Researcher: The target is a putative pterin-4-alpha-carbinolamine dehydratase from Spongiibacteraceae: MSEIAALSDTEVQARLESHNEWALQGSKLYRRLVFEDFVHAFGFMTQIAIVAEKIDHHPEWANVYRTVDIYLTTHEAGGVSERDFELLEKIEHLIGDR

The starting antibody Fv, numbered sequentially along each chain, is: VH: EVQLVESGGGLVQPGGSLRLSCAASGFYFYGYPIHWVRQAPGKGLEWVAYIHPIMAIPYYADSVKGRFTISADTSKNTAYLQMNSLRAEDTAVYYCARSYISDDVGGPTVIVFGYWGQGTLVTVSS VL: DIQMTQSPSSLSASVGDRVTITCRASQSVNNYLAWYQQKPGKAPKLLIYSTSNLQSGVPSRFSGSRSGTDFTLTISSLQPEDFATYYCQQYFSTPFTFGQGTKVEIK

This is the structural model for those sequences.
């Protein structure tokens, strides 16, 4: 069992002030991305997959055509943890390199 | 054109059940969360529940948890709100609404109610 | 849960008046604040999202602003079609919550 703890809603809100494209949906960080077409959407998901596997922390997500909905949470913590923000920041880096 | 049409409202006694339907058209139903928002007569708006149709993960307001179930049938482009153990305070016009106002490339994550149905009235009264 | 406290509950104004409605969040909602207009017997209509962005088709006399957890909807010159009830709504986190509404009436 992981010893990682969930952040409080207040802590999450404070962190999200500098990540203003994300929202808090239930116990998950959430962002929706829209791309030019399916290939760009899927290609971006592949980039995230590489990073997610490297840090051993994976999103809950869905792709429909050119859209990607991304939810980040830490199941063993019962909510959002530092691991979710680590992945969030790597995702934002990938968006910025587009 | 995006359209949402609610149905299934009516008069029901306390403790009873109703199922509301929200028939959607004019967009890819799979890709958009569908919400239920209610308004008691002469009162303000209250968010009730939402579901992302393909992820099938529902979220509920505390006032309805355990009594209401939101679901979606992507083959029919329809969302449902099953309401059980109804109480007088559940009396309201129930609107369904679609998240997101645009499919623009690079657009912001916006979880607002840009499209609304006409509403269906549920009356819970003895 | 994040409470949205709207003020005033109602106001009377004349055509041409500048109208200001405020909405205070009980905690930070970032810029995830929307404003809706609702006329009797109709569904709400989205006016503003992300604090200050006008929805397509909404007249430029409507504007939104933020100071910390205080949000303001302004109608610069009230028109006859603007007599309605206005709601703020946070969409930062579930449960999504609305202010109690502000009814704008003709004086």
């Amino acid at each position: 069992m992981s010893e990682i703890a969930a952040l409080s809603d207040t802590e999450v809100q404070a962190r999200l002030e500098s990540h203003n494209e994300w929202a808090l949906q239930g116990s998950k960080l959430y962002r929706r991305l829209v791309f030019e077409d399916f290939v760009h959407a899927f290609g971006f998901m592949t980039q995230i997959a590489i990073v997610a596997e490297k840090i051993d922390h994976h999103p809950e997500w869905a792709n429909v055509y050119r859209t990607v909905d991304i939810y980040l949470t830490t199941h063993e913590a019962g909510g959002v943890s530092e691991r979710d923000f680590e992945l969030l920041e790597k995702i934002e880096h990938l968006i910025g390199d587009r | 054109e995006v359209q949402l049409v609610e149905s299934g409202g009516g008069l029901v006694q306390p403790g009873g059940s109703l199922r509301l339907s929200c028939a959607a058209s004019g967009f890819y139903f799979y890709g958009y969360p569908i919400h239920w928002v209610r308004q008691a007569p002469g009162k303000g708006l209250e968010w009730v529940a939402y579901i992302h149709p393909i992820m099938a993960i529902p979220y509920y307001a505390d006032s309805v948890k355990g009594r209401f179930t939101i679901s979606a049938d992507t083959s029919k482009n329809t969302a449902y709100l099953q309401m059980n153990s109804l109480r007088a305070e559940d009396t309201a016009v129930y609107y369904c609404a679609r998240s997101y106002i645009s499919d623009d490339v690079g657009g912001p994550t916006v979880i607002v109610f840009g499209y609304w149905g006409q509403g269906t009235l549920v009356t819970v009264s003895s | 849960d994040i409470q949205m406290t709207q003020s005033p509950s109602s106001l009377s104004a004349s055509v041409g008046d500048r109208v200001t409605i405020t909405c205070r969040a009980s905690q930070s909602v970032n810029n995830y604040l929307a404003w809706y207009q609702q006329k009797p017997g109709k569904a709400p209509k989205l006016l503003i999202y992300s604090t200050s962005n006008l929805q397509s088709g909404v007249p430029s006399r409507f504007s939104g602003s933020r100071s910390g957890t205080d949000f303001t909807l302004t109608i610069s010159s009230l028109q006859p079609e603007d007599f309605a009830t206005y709601y703020c709504q946070q969409y930062f986190s579930t449960p999504f919550t609305f202010g109690q509404g502000t009814k704008v009436e003709i004086k």

Modeller: All structures and binding changes here are predictions, not measurements.

Researcher: The first round pairs heavy-chain G106->Y and T109->E. G106 hydrogen-bonds backbone to backbone with target V34; T109 bonds to the target's E21 and R32 backbones and rests against Y30 and R31. What's your verdict?

Modeller: Unfavourable; predicted binding goes down, with no reliable pose. Glutamate may fit threonine's niche poorly, but the pair can't be separated here.

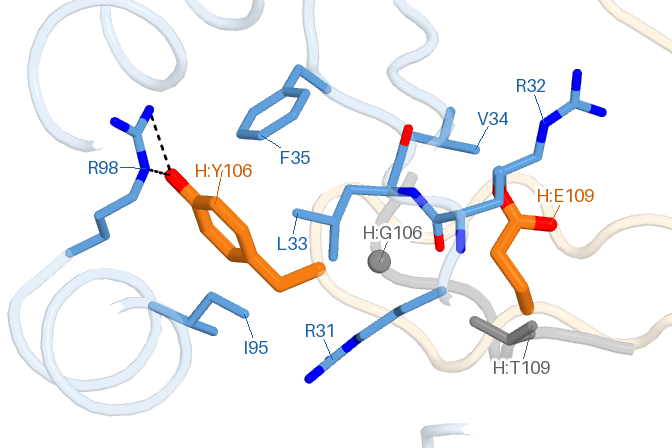
Heavy-chain T109->E and G106->Y near target R31, R32 and V34, with old side chains gray, new ones orange and target residues blue. Dashes in these pictures mark polar contacts in a single prediction; the text counts only contacts that most of the models share.

Researcher: Heavy-chain G31 bonds through its backbone to target R32. Would you keep G31->D or drop it?

Modeller: Drop it; predicted binding suffers, and the placement becomes uncertain. A nearby arginine evidently doesn't guarantee that aspartate will suit.

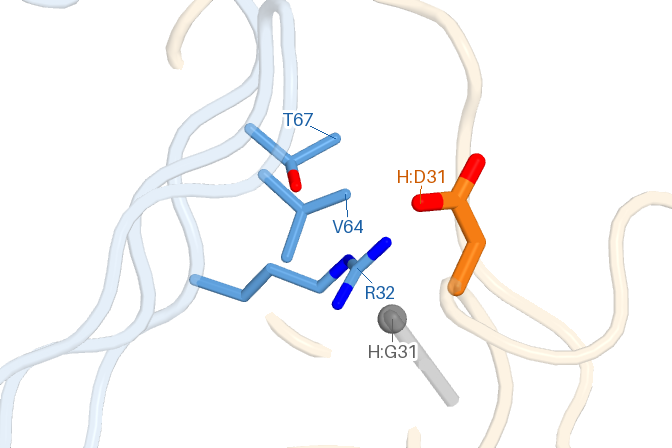
Heavy-chain G31->D near target R32 and V64.

Researcher: Light-chain S93 lies against target L24. Is binding impaired by S93->F?

Modeller: No, it's predicted to be preserved. The ring adds target Q13, but packing on Q25 and E17 disappears elsewhere, perhaps cancelling the gain. The parent sequence stays.

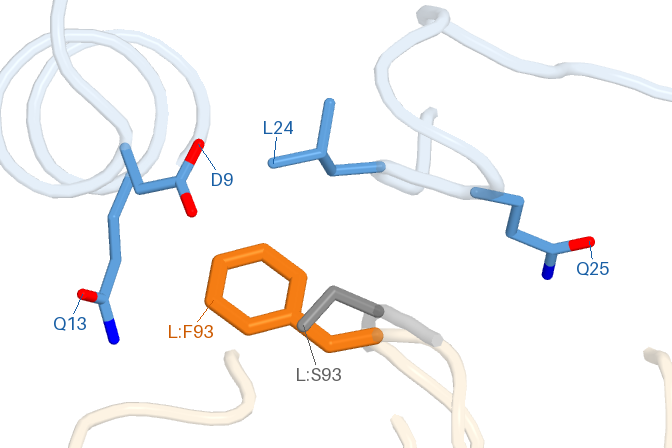
Light-chain S93->F near target Q13 and L24.

Researcher: Heavy-chain S99 has no steady contact, while G106 pairs with target V34. With S99->E and G106->Y, is binding tightened or loosened?

Modeller: Tightened, by the look of the prediction, and both enter the parent sequence. E99 forms a salt bridge with target R32. Y106 keeps the backbone pairing, bonds to target R31 and packs against F35, F44, I95 and R98. Charge pairing and nonpolar burial may both contribute, and suspicion for the first round shifts toward T109->E.

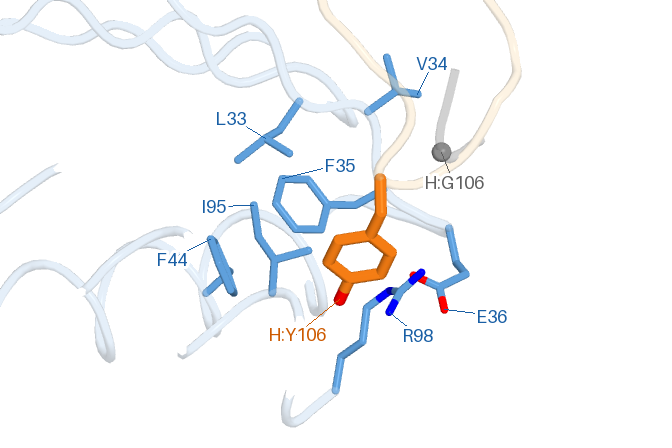
Heavy-chain G106->Y near target V34, F35, F44 and I95.

Researcher: Next come heavy-chain I57->R and T109->W with light-chain S28->H and Y32->S. I57 grazes target K28 and E60, and S28 grazes E17. T109 bonds to the target's E21 and R32 backbones, and Y32 to those of N20, E21 and W22. Your verdict?

Modeller: Very unfavourable; predicted binding falls sharply, without a dependable pose. Disturbing two hydrogen-bonding anchors at once is a plausible cause.

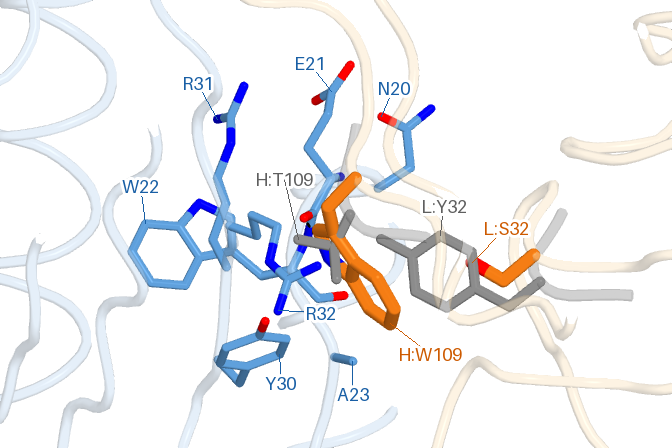
Heavy-chain T109->W and light-chain Y32->S near target N20, E21, W22 and R32.

Researcher: Heavy-chain H52 hydrogen-bonds to target D69. Keep H52->F or drop it?

Modeller: Keep it; predicted binding improves, so it joins the parent sequence. Phenylalanine gives up the bond but packs against target D69 and Y71, and heavy-chain I54 and I111 gain contacts. This strand surface seems to reward a nonpolar ring more than that hydrogen bond.

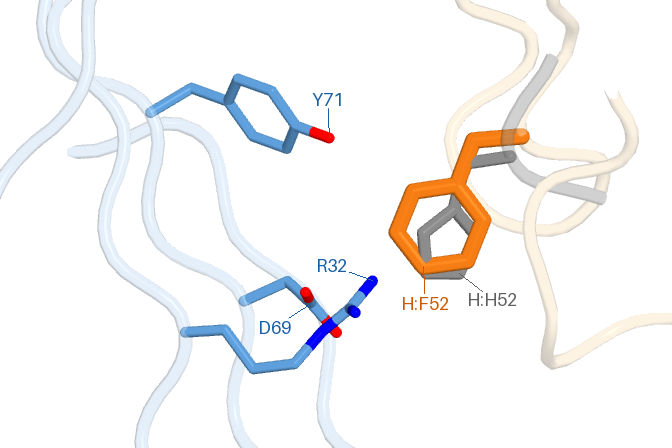
Heavy-chain H52->F near target D69 and Y71.

Researcher: Heavy-chain G107 bonds through its backbone to target R31, and light-chain S93 touches target L24. Do G107->N and S93->A impair binding?

Modeller: Yes, the model has it impaired. A93 still touches L24, but N107 finds no steady partner, and heavy-chain Y106 and Y50 lose hydrogen bonds. Those losses may explain it, though either replacement could be responsible.

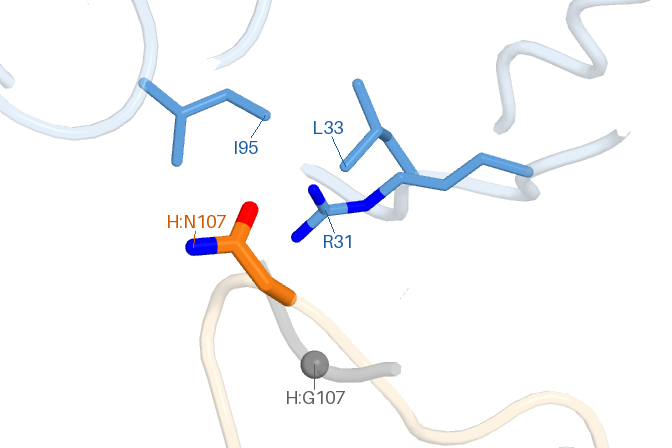
Heavy-chain G107->N near target R31.

Researcher: Heavy-chain F29 has no stable contact, and V105 sits against target F35. Do F29->L and V105->L tighten or loosen binding?

Modeller: Seemingly neither, in the prediction, so neither is kept. L29 makes no lasting contact, while L105 spreads across target V34, F35 and E36. Extra contact needn't bring extra affinity.

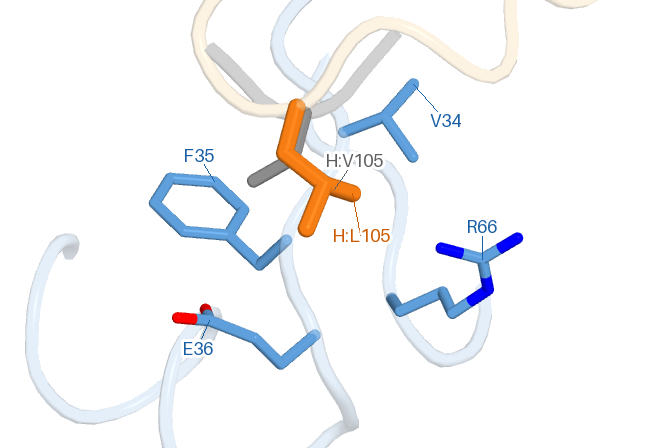
Heavy-chain V105->L near target V34, F35 and E36.

Researcher: Consider heavy-chain F52->R, I101->L and G107->L with light-chain F92->L. On the target, F52 contacts D69 and Y71, I101 touches R32, G107 bonds to R31, and F92 packs against Q13 and L16 while pairing with L24's backbone. Your verdict?

Modeller: Strongly unfavourable; predicted binding drops a long way. R52 gains hydrogen bonds and a salt bridge to target D69, but sits near the positive R32. L101 adds target V34, L107 loses the R31 bond, and L92 loses L16. Repulsion and lost contacts may outweigh the gains.

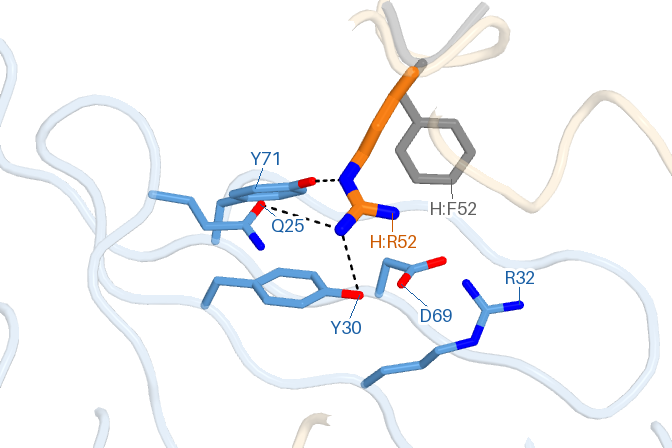
Heavy-chain F52->R near target R32, D69 and Y71.

Researcher: Heavy-chain G31 now only brushes target V64. Would you keep G31->Y?

Modeller: Either way; predicted binding doesn't shift, and the parent sequence stands. Y31 settles against V64 as heavy-chain Y28 leaves it, apparently an even trade.

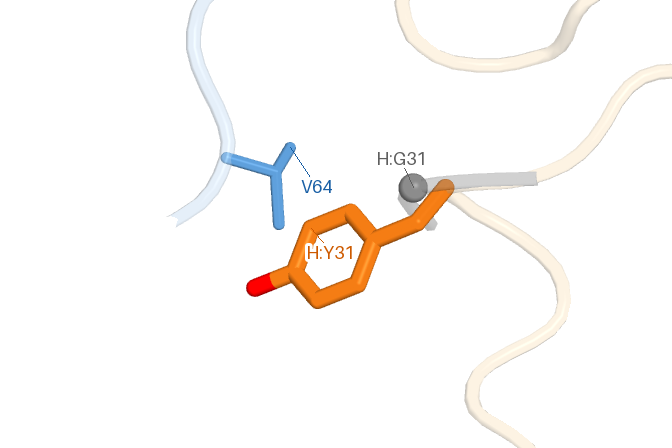
Heavy-chain G31->Y beside target V64.

Researcher: Heavy-chain F52 covers target D69 and Y71, and light-chain F92 covers target Q13 and L16. Is binding impaired by F52->I with F92->L?

Modeller: Yes, it's predicted to be impaired. I52 loses D69, and L92 loses Q13 while keeping its backbone pairing. Branched side chains probably cover these surfaces less well than flat rings.

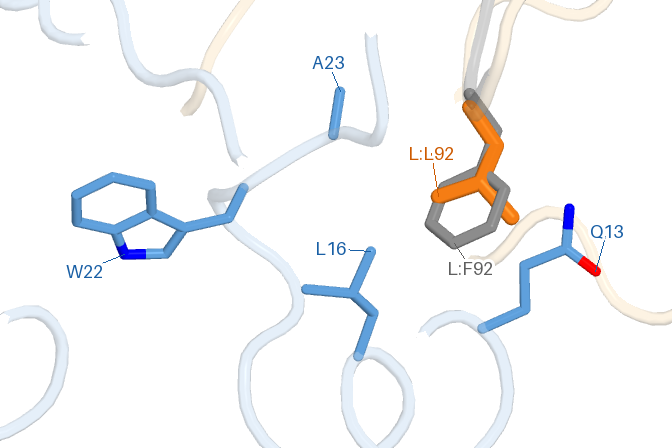
Light-chain F92->L near target Q13 and L16.

Researcher: Heavy-chain G107 bonds to target R31, and light-chain N30 touches target N20. With G107->D and N30->E, is binding tightened or loosened?

Modeller: Greatly loosened, by the look of the model, which finds no trustworthy pose. Both add negative charge near the target's acidic E17 and E21, so repulsion is possible.

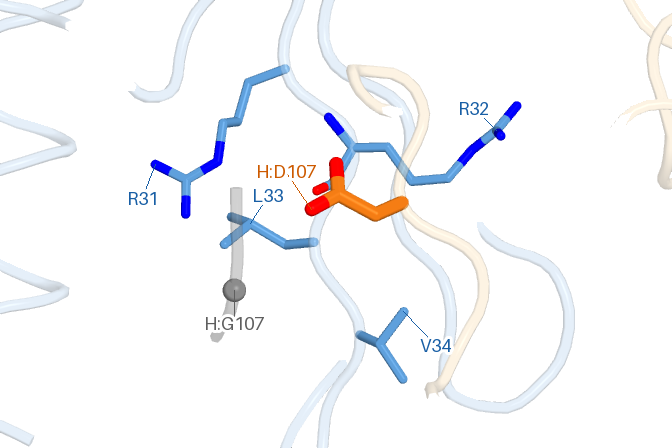
Heavy-chain G107->D, laid onto the parent sequence's pose, near target R31 and R32.

Researcher: Now take heavy-chain Y50->W and E99->D with light-chain Y91->F and T94->V. On the target, Y50 bonds to Q25, E99 pairs with R32, Y91 skims A23, and T94 bonds to the L24 and G26 backbones. What's the verdict?

Modeller: Very unfavourable; predicted binding goes far down. W50 keeps only packing, D99 and F91 lack steady contacts, and V94 loses its bonds. These conservative-looking replacements probably fail on detail: aspartate is shorter than glutamate, and valine lacks threonine's hydroxyl.

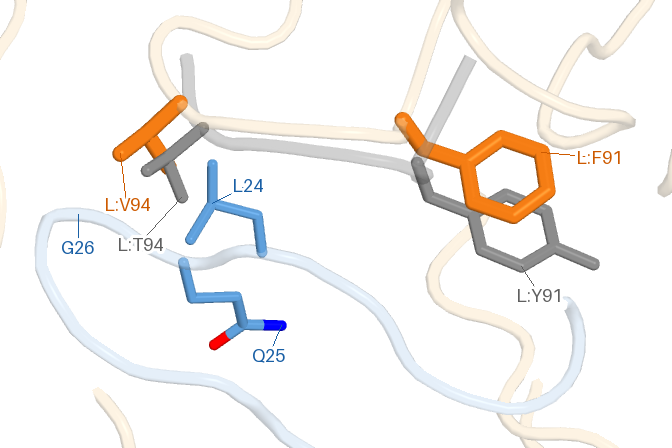
Light-chain T94->V and Y91->F near target L24, Q25 and G26.

Researcher: Heavy-chain Y100 grazes target R32, while light-chain Y32 bonds to the target's N20 to W22 backbone and packs along E21 to A23. Keep or drop Y100->E with Y32->R?

Modeller: Drop them; predicted binding suffers badly. E100 makes a backbone bond to target R32, but no salt bridge. The light-chain arginine holds target N20 and E21 but loses W22 and A23, suggesting the ring fits that loop better.

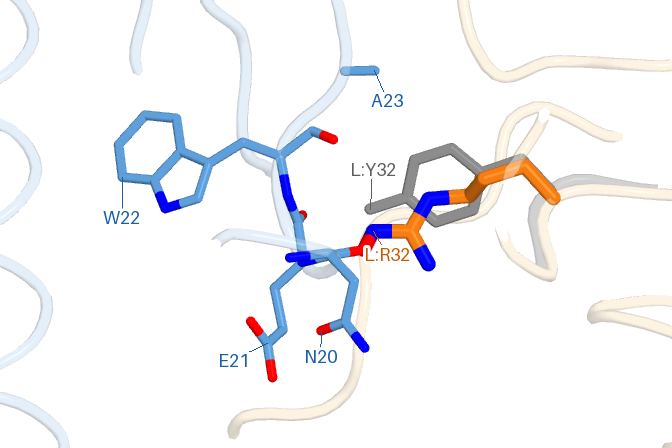
Light-chain Y32->R near target N20 to A23.

Researcher: Heavy-chain Y50 bonds to and packs against target Q25, and G107 bonds to target R31. Do Y50->D and G107->S impair binding?

Modeller: Yes, impaired, the model says. Both new residues make only glancing contact, and heavy-chain T109 loses its backbone pairing with target E21. Aspartate is probably too short to stand in for tyrosine.

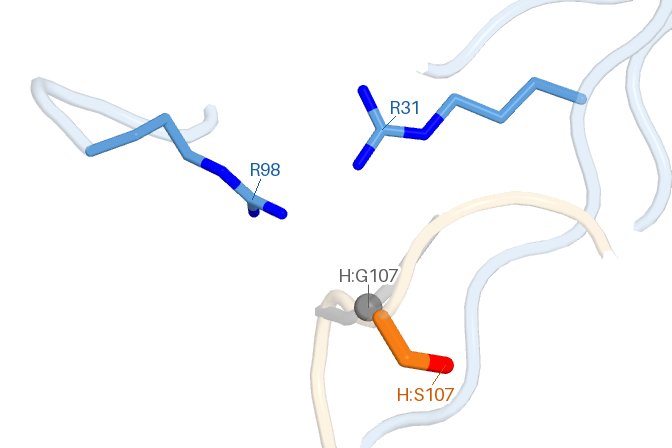
Heavy-chain G107->S near target R31 and R98.

Researcher: Next are heavy-chain P108->I and I111->L with light-chain S93->G and T94->P. On the target, P108 touches E21, I111 touches Q25 and Y30, S93 touches L24, and T94 bonds to L24 and G26. Tightened or loosened?

Modeller: Much loosened in the prediction, with no credible pose. Proline lacks the backbone NH that T94 may need for pairing, and exchanging prolines and glycines could reshape both loops.

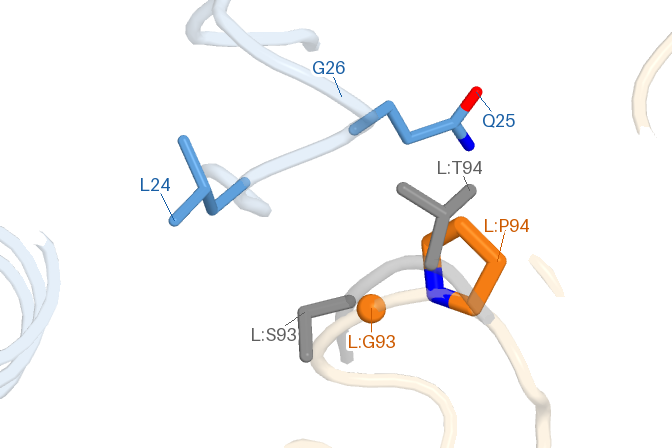
Light-chain T94->P and S93->G near target L24, Q25 and G26.

Researcher: What verdict would you give heavy-chain P33->H, G107->N and I111->L with light-chain S28->N? On the target, P33 skims R32, G107 bonds to R31, I111 contacts Q25 and Y30, and S28 brushes E17.

Modeller: Favourable; predicted binding goes up, and all four join the parent sequence. H33 packs against target Y30, and L111 keeps isoleucine's contacts. N107 bonds to target R31 and touches E21, while N28 bonds to the backbone of target Q13 and packs against E17. The added contacts may explain the gain, but none is isolated. G107->N and I111->L also appear in losing rounds, so context seems to matter.

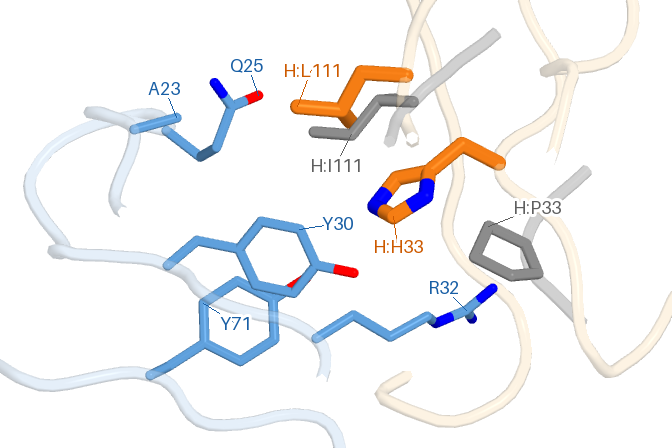
Heavy-chain I111->L and P33->H near target Q25, Y30 and R32.

Researcher: Which design is best overall?

Modeller: That last one, predicted to bind far better than the start, with a confidently modelled interface. It carries heavy-chain P33->H, H52->F, S99->E, G106->Y, G107->N and I111->L, plus light-chain S28->N: VH: EVQLVESGGGLVQPGGSLRLSCAASGFYFYGYHIHWVRQAPGKGLEWVAYIFPIMAIPYYADSVKGRFTISADTSKNTAYLQMNSLRAEDTAVYYCAREYISDDVYNPTVLVFGYWGQGTLVTVSS VL: DIQMTQSPSSLSASVGDRVTITCRASQNVNNYLAWYQQKPGKAPKLLIYSTSNLQSGVPSRFSGSRSGTDFTLTISSLQPEDFATYYCQQYFSTPFTFGQGTKVEIK

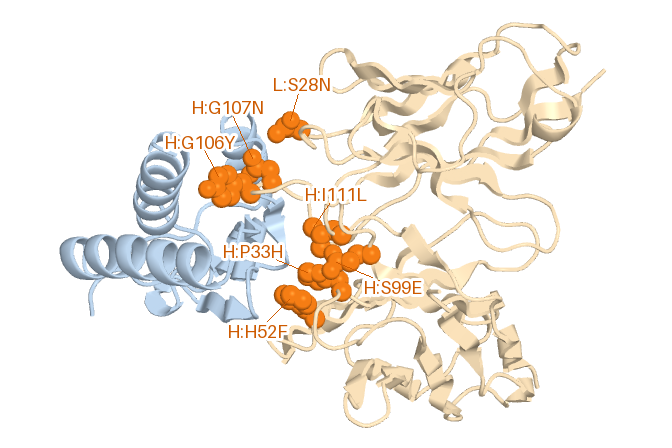
The final complex, with the target pale blue, the binder pale orange and changed side chains as orange spheres.

Researcher: What does this target want from a binder?

Modeller: The predictions favour heavy-chain phenylalanine at 52 against target D69 and Y71, with M55 packing alongside, and glutamate at 99 reaching target R32. They favour heavy-chain tyrosines at 106 beside target F35 and at 50 bonding to target Q25, with an aliphatic residue at 111 over target Q25 and Y30.

On the light chain, they favour rings at 32 and 92 and threonine at 94, holding the target's backbone between E21 and G26. Asparagines at light-chain 28 and heavy-chain 107 supply hydrogen bonds in the best combination.

They argue against aspartate at heavy-chain 31 and, from combined replacements only, against arginine at heavy-chain 52, a shorter acid at 99, bulk or charge at 109, and losing those rings or light-chain T94. Extra bulk at heavy-chain 31 or 105, or light-chain 93, brings no predicted gain.